# Mutations in a minibinder against Toxin

The target is Toxin.

Target sequence: MGSFEQMLIDNDDVKIKETNILPYELSGLTLDKMILLNTNNKHVHKLEVLAEELAHRKITYGDIRDQSKILNRKFELKARRLGCEMVITLDGIIDAFHEGICNLHEMACYFEVSNNYVLKAIEHYKMKYGLDVYYKGYVIKFEPLQVYEHHNWE

Starting minibinder sequence: SGEVARPLYIRLASGDVRYIATVYLDADGDTVRVRLTPILGELSDATLARLRRFFSSKENIERILN

Predicted complex (target, then binder):
Amino acid sequence: MGSFEQMLIDNDDVKIKETNILPYELSGLTLDKMILLNTNNKHVHKLEVLAEELAHRKITYGDIRDQSKILNRKFELKARRLGCEMVITLDGIIDAFHEGICNLHEMACYFEVSNNYVLKAIEHYKMKYGLDVYYKGYVIKFEPLQVYEHHNWE
Amino acid sequence: SGEVARPLYIRLASGDVRYIATVYLDADGDTVRVRLTPILGELSDATLARLRRFFSSKENIERILN
């Protein structure tokens, strides 16, 4: 099952549609419990857009219609960071390691996102955890991205 | 009355999100009216004009909701 399809399943309380009626400048649109993804913009990866829309919706759930440009920018940055974790999960990084994936392009292909999105996700994890994190018996390093299995000898 | 206000957010190709309009809906979910907000940010005049033309149309908003 692809990451996009799994995200649809996990968020079935939101009506998610792909459409070609939006202006080409837009990657997506959110109104209430509906998210539209623009199919006319070939430079936009739909999984990245969907993740950021869902994260933004969660962050703005408390009625933030008074948003100034500065406030909107802070929510936008937070939504981007939260969206990265929804797509490039620590579990996914471990799975990519097991598939022998070892470079940026292969990571981007594996996660179905742009190279830049992978870099932003790695930078996010560095800000959150520092240089490494212990997760499910693995050490995941973020500079450069490496995965080491802490295989216990029990 | 019975109108409910819902914010409309657009996402630009750059990834930036903008609160561009308030859509007012009746109890049945039908669009009553739309109020455009000032679009803040560094958009070209041509892009702003296109976005305003698109979102000024109640028909387009209803097509989005449909």
């Amino acid at each position: 099952m692809g990451s996009f399809e799994q995200m649809l399943i996990d968020n079935d309380d939101v009506k998610i549609k792909e459409t070609n009626i939006l202006p080409y400048e837009l990657s997506g649109l959110t109104l209430d419990k509906m998210i539209l993804l623009n199919t006319n913009n070939k430079h936009v990866h739909k999984l990245e857009v969907l993740a950021e829309e869902l994260a933004h919706r969660k962050i703005t759930y408390g009625d933030i219609r008074d948003q100034s440009k500065i406030l909107n920018r802070k929510f936008e940055l937070k939504a981007r960071r939260l969206g990265c974790e929804m797509v490039i999960t620590l579990d996914g990084i471990i799975d990519a390691f097991h598939e022998g994936i070892c470079n940026l392009h292969e990571m981007a292909c594996y996660f179905e996102v742009s190279n830049n999105y992978v870099l932003k996700a790695i930078e996010h994890y560095k800000m959150k955890y520092g240089l490494d994190v212990y997760y499910k018996g693995y050490v995941i390093k973020f500079e450069p991205l490496q995965v080491y299995e802490h295989h216990n000898w029990e | 009355s019975g109108e409910v206000a819902r914010p409309l957010y657009i996402r630009l190709a750059s990834g930036d999100v903008r609160y561009i309009a308030t859509v007012y809906l009746d109890a049945d979910g039908d669009t009553v009216r739309v109020r455009l907000t000032p679009i803040l940010g560094e958009l070209s005049d041509a892009t702003l004009a296109r976005l305003r033309r698109f979102f000024s149309s109640k028909e387009n908003i209803e097509r989005i909701l449909n």

All structures and effects on binding described here come from computational prediction, not laboratory measurement.

## L40Y

L40Y is predicted to be neutral. Neither leucine nor tyrosine at this position in the binder's third strand makes a steady target contact, so the ring adds no evident packing. The starting design remains the running best.

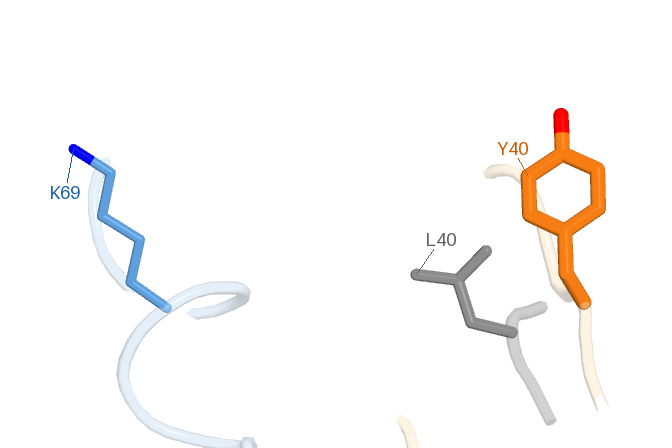
L40Y near target K69, with the old side chain gray, the new one orange and target residues blue. Throughout, dashed lines are the polar contacts of just the one model drawn; only those that persist from model to model count as bonds in the text.

## I10R + F54V

This candidate scores far below the running best. Binder I10, in the first strand, packs against target L26 and L29, while F54, in the first helix, covers target I21, L22 and P23. The mutant cannot be placed reliably. A charge among leucines and a smaller hydrophobic side chain could each be responsible.

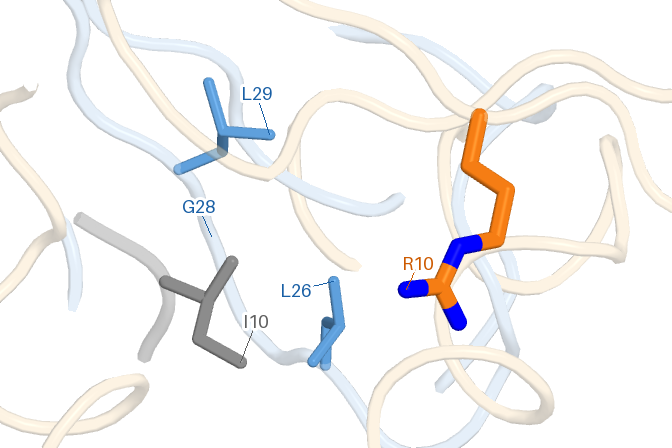
I10R laid onto the earlier pose, with target L26, G28 and L29.

## R50K

The model finds R50K about as likely to bind as the running best. Lysine preserves arginine's packing and salt bridge with target E25, although binder T47 loses contact with that residue. Either positive side chain appears to serve, and arginine is retained.

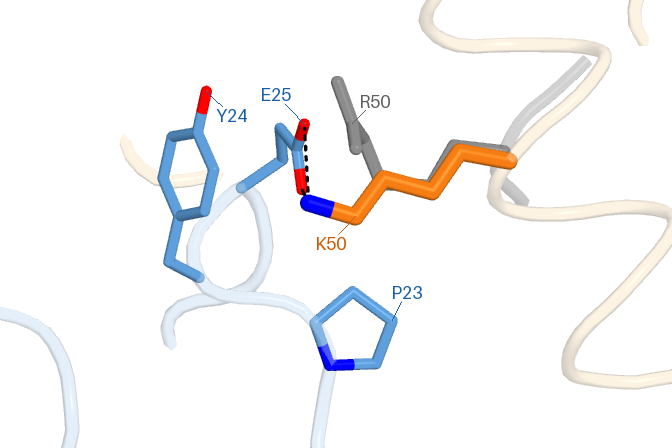
R50K with target P23, Y24 and E25.

## R50D

R50D is predicted to destabilize the complex. The salt bridge to target E25 disappears, and the short aspartate only grazes target P23. Together with the lysine result, this suggests that a long, positive side chain suits the position. The mutation is dropped.

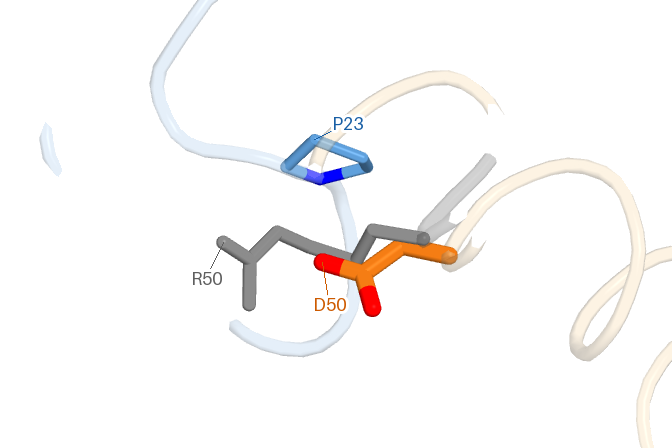
R50D with target P23.

## A27E

By the score, A27E is far superior to the running best. Neither alanine nor glutamate in this binder loop contacts the target steadily, but the pose shifts. Binder R11 takes over from Y9 in pairing its backbone with target T30 and also packs against target H56, while Y9 reaches target R65. Binder R6 releases target D32, and L8 leaves target L29.

The first strand thus slides along the target by two residues. This new register may underlie the gain, though the contacts do not show how the glutamate brings it about. A27E is carried forward in the new running best.

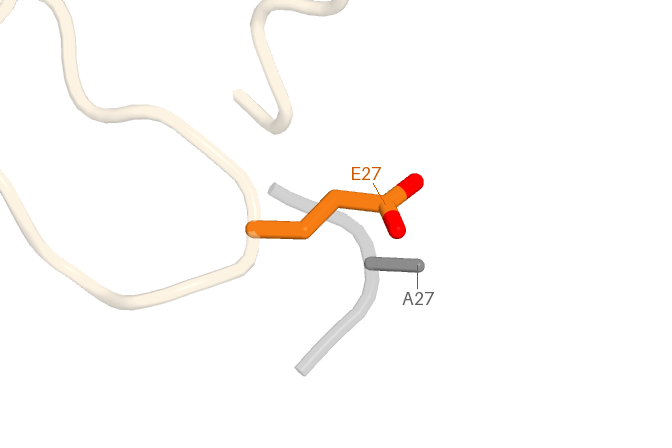
A27E, with no target residue close enough to draw.

## L12Q + R63N

The pair is predicted to be strongly deleterious. Binder L12 packs against target L26 and L29, whereas glutamine makes only a backbone hydrogen bond with target S27. In the second helix, R63N exchanges packing on target I21 for a backbone hydrogen bond with target K17. The pose shifts, separating binder R11 from target T30. Lost nonpolar contact is a plausible cause, but neither mutation is isolated, and both are discarded.

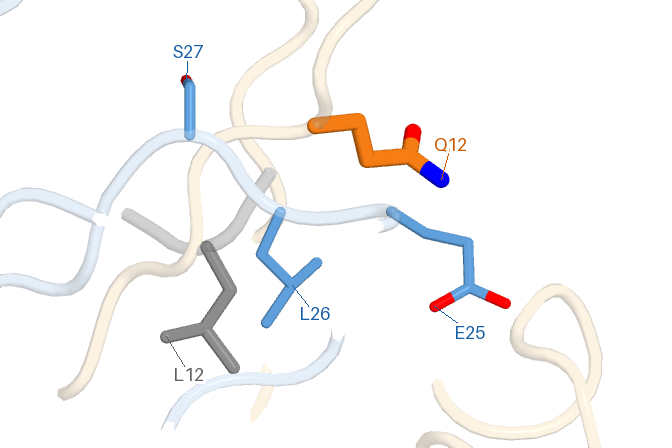
L12Q with target E25, L26 and S27.

## Y9R + A13P

This candidate is much less likely to bind, by the model. Binder Y9 rests on target I64 and R65. Arginine instead pairs with the backbone of target T30, packs on H56 and forms salt bridges with E53 and E76, displacing binder R11 from its role.

Binder A13 makes backbone hydrogen bonds with target S27 and G28, while proline only packs against target E25. Proline lacks an amide hydrogen and may disrupt the strand pairing, although its effect cannot be separated from that of Y9R. Neither is kept.

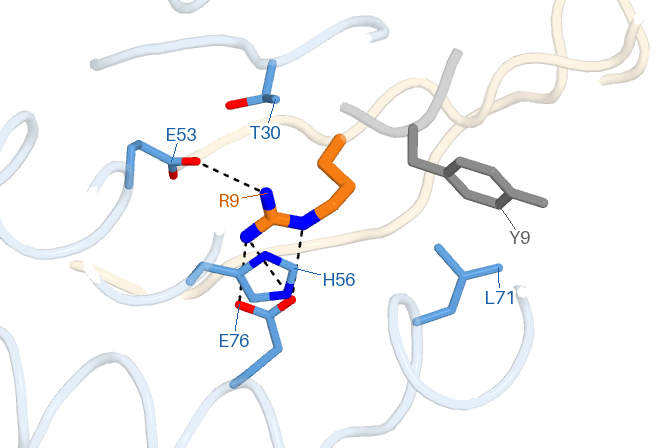
Y9R with target T30, E53, H56, L71 and E76.

## V17I

V17I scores below the running best. Valine, in the binder's second strand, has no steady target contact, while isoleucine packs against target H56 and E76. However, the pose shifts, and binder R11 loses its pairing with target T30 and its salt bridge to E53. The added packing apparently fails to compensate, so valine stays.

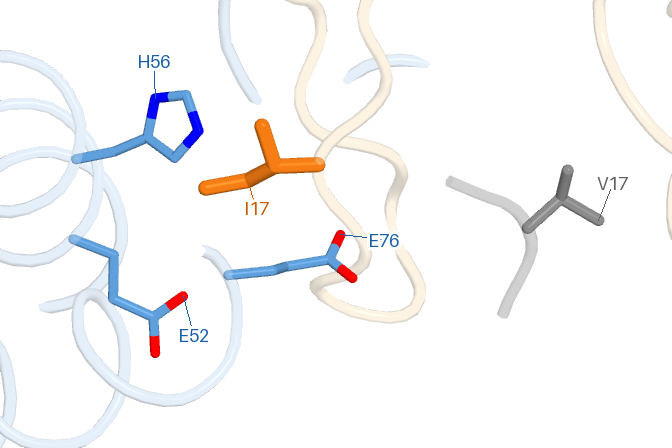
V17I with target E52, H56 and E76.

## R50Y + N66W

Together these mutations are predicted to destabilize the complex greatly. Tyrosine at binder position 50 packs against target L22 and P23 but gives up the E25 salt bridge. Tryptophan at the binder's C-terminus has no steady contact, whereas N66 makes a backbone hydrogen bond with target K17. The binder adopts a different pose, which cannot be assigned to either mutation alone. Both are set aside.

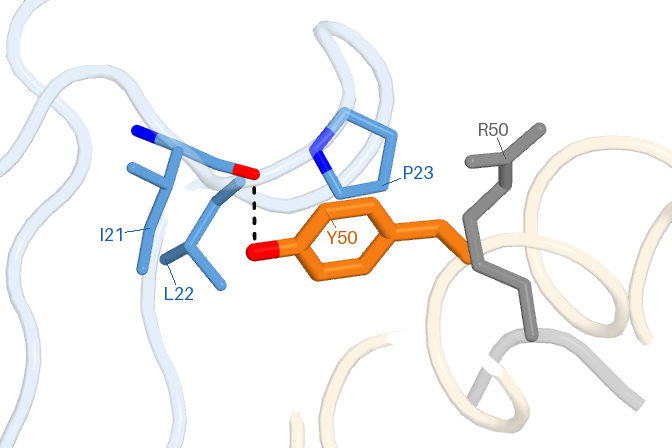
R50Y with target I21, L22 and P23.

## I39Y

I39Y is far inferior by the score. Isoleucine in the binder's third strand packs against target N72 and E76, but tyrosine finds no steady partner. The pose shifts, and binder R11 leaves target T30 and H56. The ring may be too bulky for this site, and isoleucine is retained.

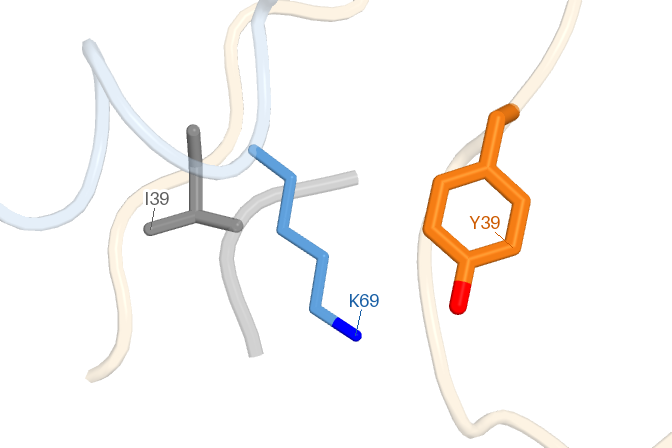
I39Y near target K69.

## R63A

The model rates R63A as much less likely to bind. Binder R63 packs against target I21, whereas alanine only brushes K17 and I21. In the shifted pose, binder R11 loses target T30, H56 and E76. Arginine's length probably helps to seat the second helix, and it stays in place.

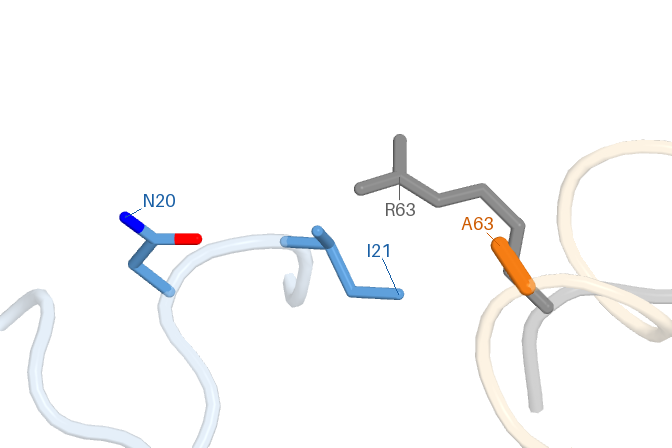
R63A with target N20 and I21.

## I39D

A strongly deleterious effect is predicted for I39D. Aspartate replaces the packing on target N72 and E76 with packing and a salt bridge at target K69, and binder R11 again leaves target T30 and H56. Taken with I39Y, this suggests a preference for a medium-sized aliphatic side chain that a new ion pair does not offset. The running best is unchanged.

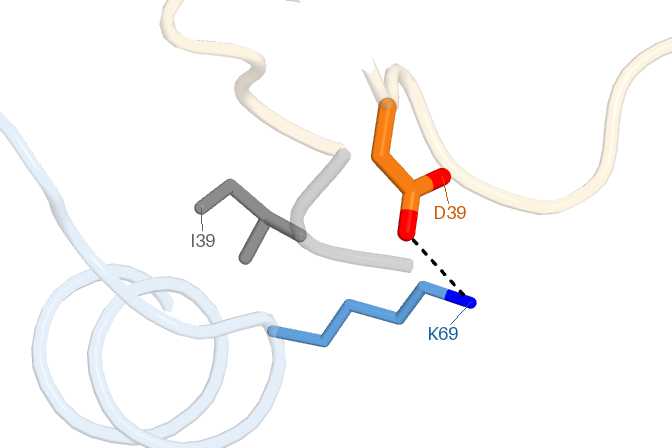
I39D with target K69.

## R18H + R63I

This combination scores far below the running best and yields no dependable pose. Binder R18, in the second strand, forms salt bridges with target E52 and E76, despite lying near the positive target R80. Shorter, mostly neutral histidine would be unlikely to reproduce them. R63I simultaneously alters the residue that packs on target I21, so the cause is unresolved, and both mutations are dropped.

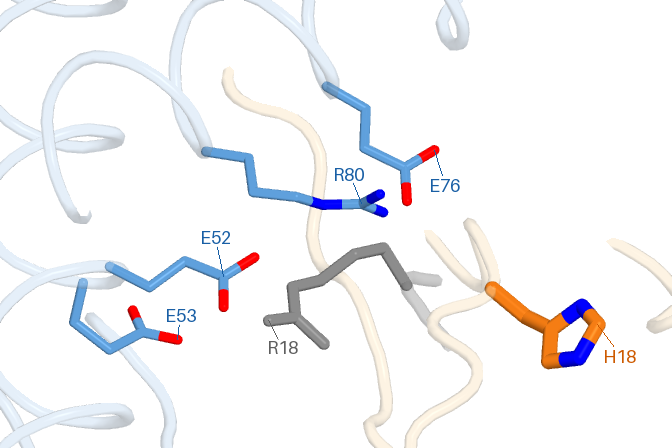
R18H with target E52, E53, E76 and R80.

## I64R

I64R is predicted to destabilize the complex severely. Binder I64, in the second helix, sits against target L29, L31 and L36. Arginine makes no steady contact, and the binder takes a different pose. This cluster of leucines probably accommodates a charge poorly, so isoleucine remains.

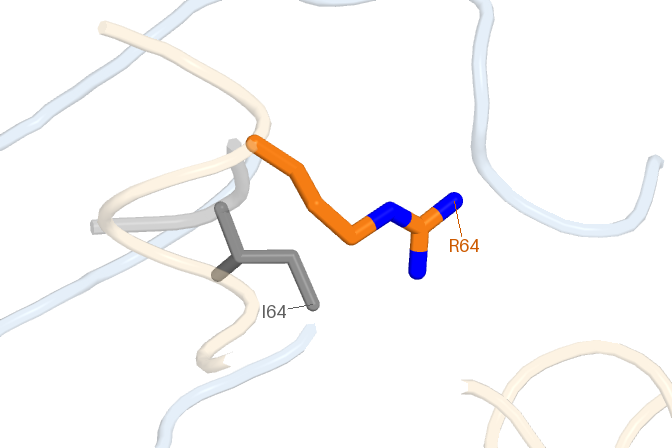
I64R, with no target residue close enough to draw.

## R18P + L51P

By the model, this candidate is far less likely to bind. The mutations remove binder R18, which bridges to target E52 and E76, and binder L51, which packs against target P23 and L26. No reliable pose emerges. Prolines within a strand and a helix could also damage the binder's own fold, and neither is adopted.

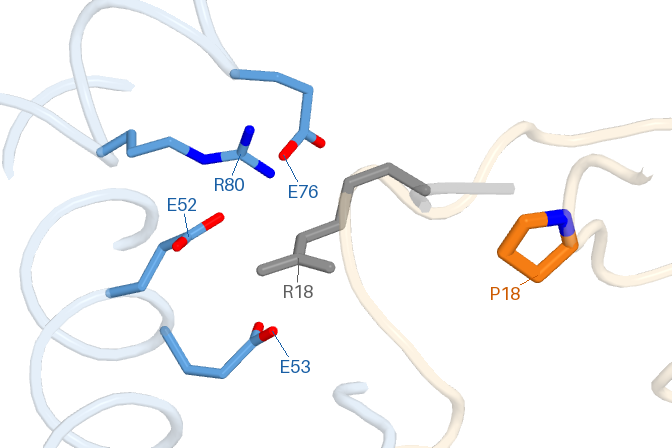
R18P laid onto the earlier pose, with target E52, E53, E76 and R80.

## L65V

L65V is markedly inferior by the score. Binder L65 only lightly contacts target L31 and M34, while valine packs against L31. The pose shifts, with binder R11 losing target T30 and H56. The local contacts do not explain so large a penalty, though valine's lower helix propensity may contribute. Leucine is kept.

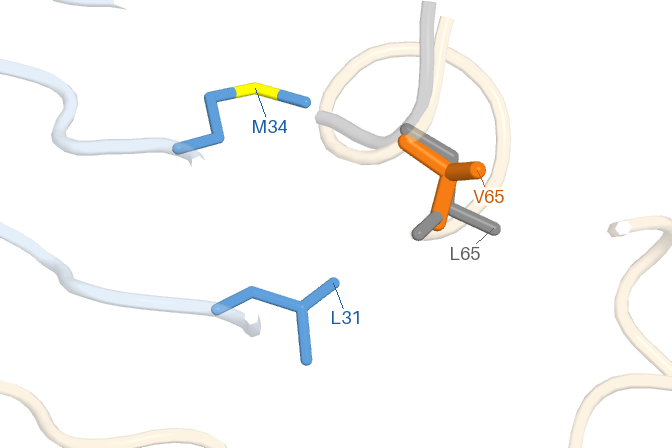
L65V with target L31 and M34.

## L51F

The prediction for L51F is strongly deleterious. Phenylalanine retains binder L51's contacts with target P23 and L26 and adds E25, but the pose shifts and binder R11 parts from target T30 and H56. The larger ring may not fit the running best's arrangement, and it is not carried forward.

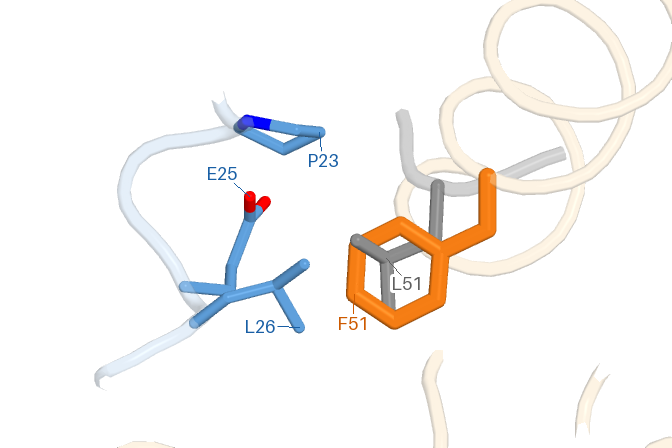
L51F with target P23, E25 and L26.

## F55N

F55N scores far below the running best. Binder F55, in the first helix, packs against target L29, and with asparagine the model cannot settle on a pose. A small polar side chain probably weakens this hydrophobic contact and perhaps the binder's core. Phenylalanine stays.

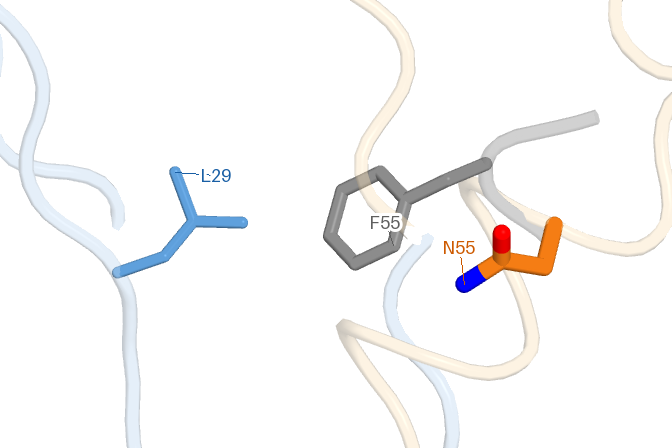
F55N laid onto the earlier pose, with target L29.

## Y9H + V32L

This pair is predicted to be beneficial. Binder Y9 packs against target I64 and R65, whereas histidine only skims target T30, L31, I64 and Q67. Position 32, in the binder's third strand, has no steady target contact as either valine or leucine.

Elsewhere, binder R11 gains packing on target T30, R18 gains a salt bridge with target E53, and F55 reaches target L26, which binder S14 no longer packs against. These adjustments may account for the improvement, but neither mutation can be credited alone. Both enter the running best.

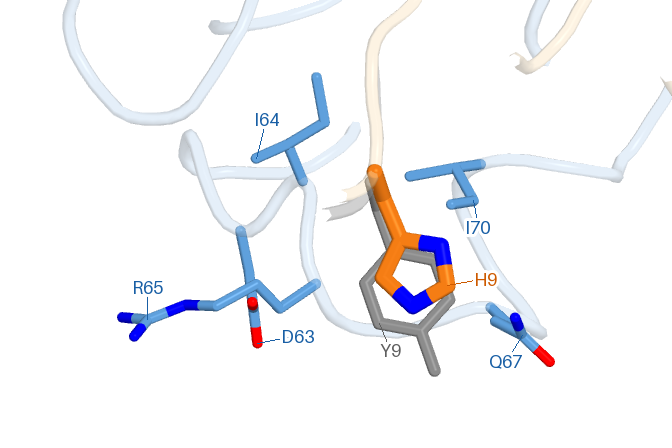
Y9H with target D63, I64, R65, Q67 and I70.

## Resulting design and target preferences

The overall best design carries Y9H + A27E + V32L. It scores far above the starting design, and its interface is predicted with confidence.

Final sequence: SGEVARPLHIRLASGDVRYIATVYLDEDGDTLRVRLTPILGELSDATLARLRRFFSSKENIERILN

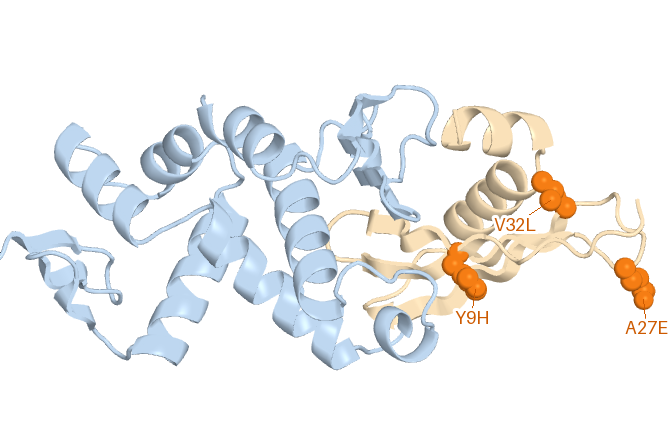
The whole final complex, with the target pale blue, the binder pale orange and side chains that differ from the start as orange spheres.

The predictions favor a first strand that pairs binder R11 with target T30 and binder A13 with target S27 and G28. This register appears with E27 in a binder loop away from the interface, and many lower-scoring candidates lose it.

They also favor hydrophobic side chains over target I21, L22, P23, L26, L29 and L36, supplied by binder I10, L12, L51, F54, F55 and I64. Single mutations support leucine at 51, phenylalanine at 55 and isoleucine at 64, along with isoleucine at 39 against target L71 and E76, leucine at 65, and a long arginine at 63 against target I21.

Positive side chains suit the target's glutamates in the model. Binder R11 meets target E53 and E76, binder R18 meets target E52 and E53, and arginine or lysine at 50 meets target E25.

The predictions disfavor polar or charged residues on the hydrophobic patch, aspartate at binder position 39 or 50, extra bulk at 17, 39 or 51, and probably proline within strands or helices. A new local contact is generally a poor trade when it comes at the expense of the strand register.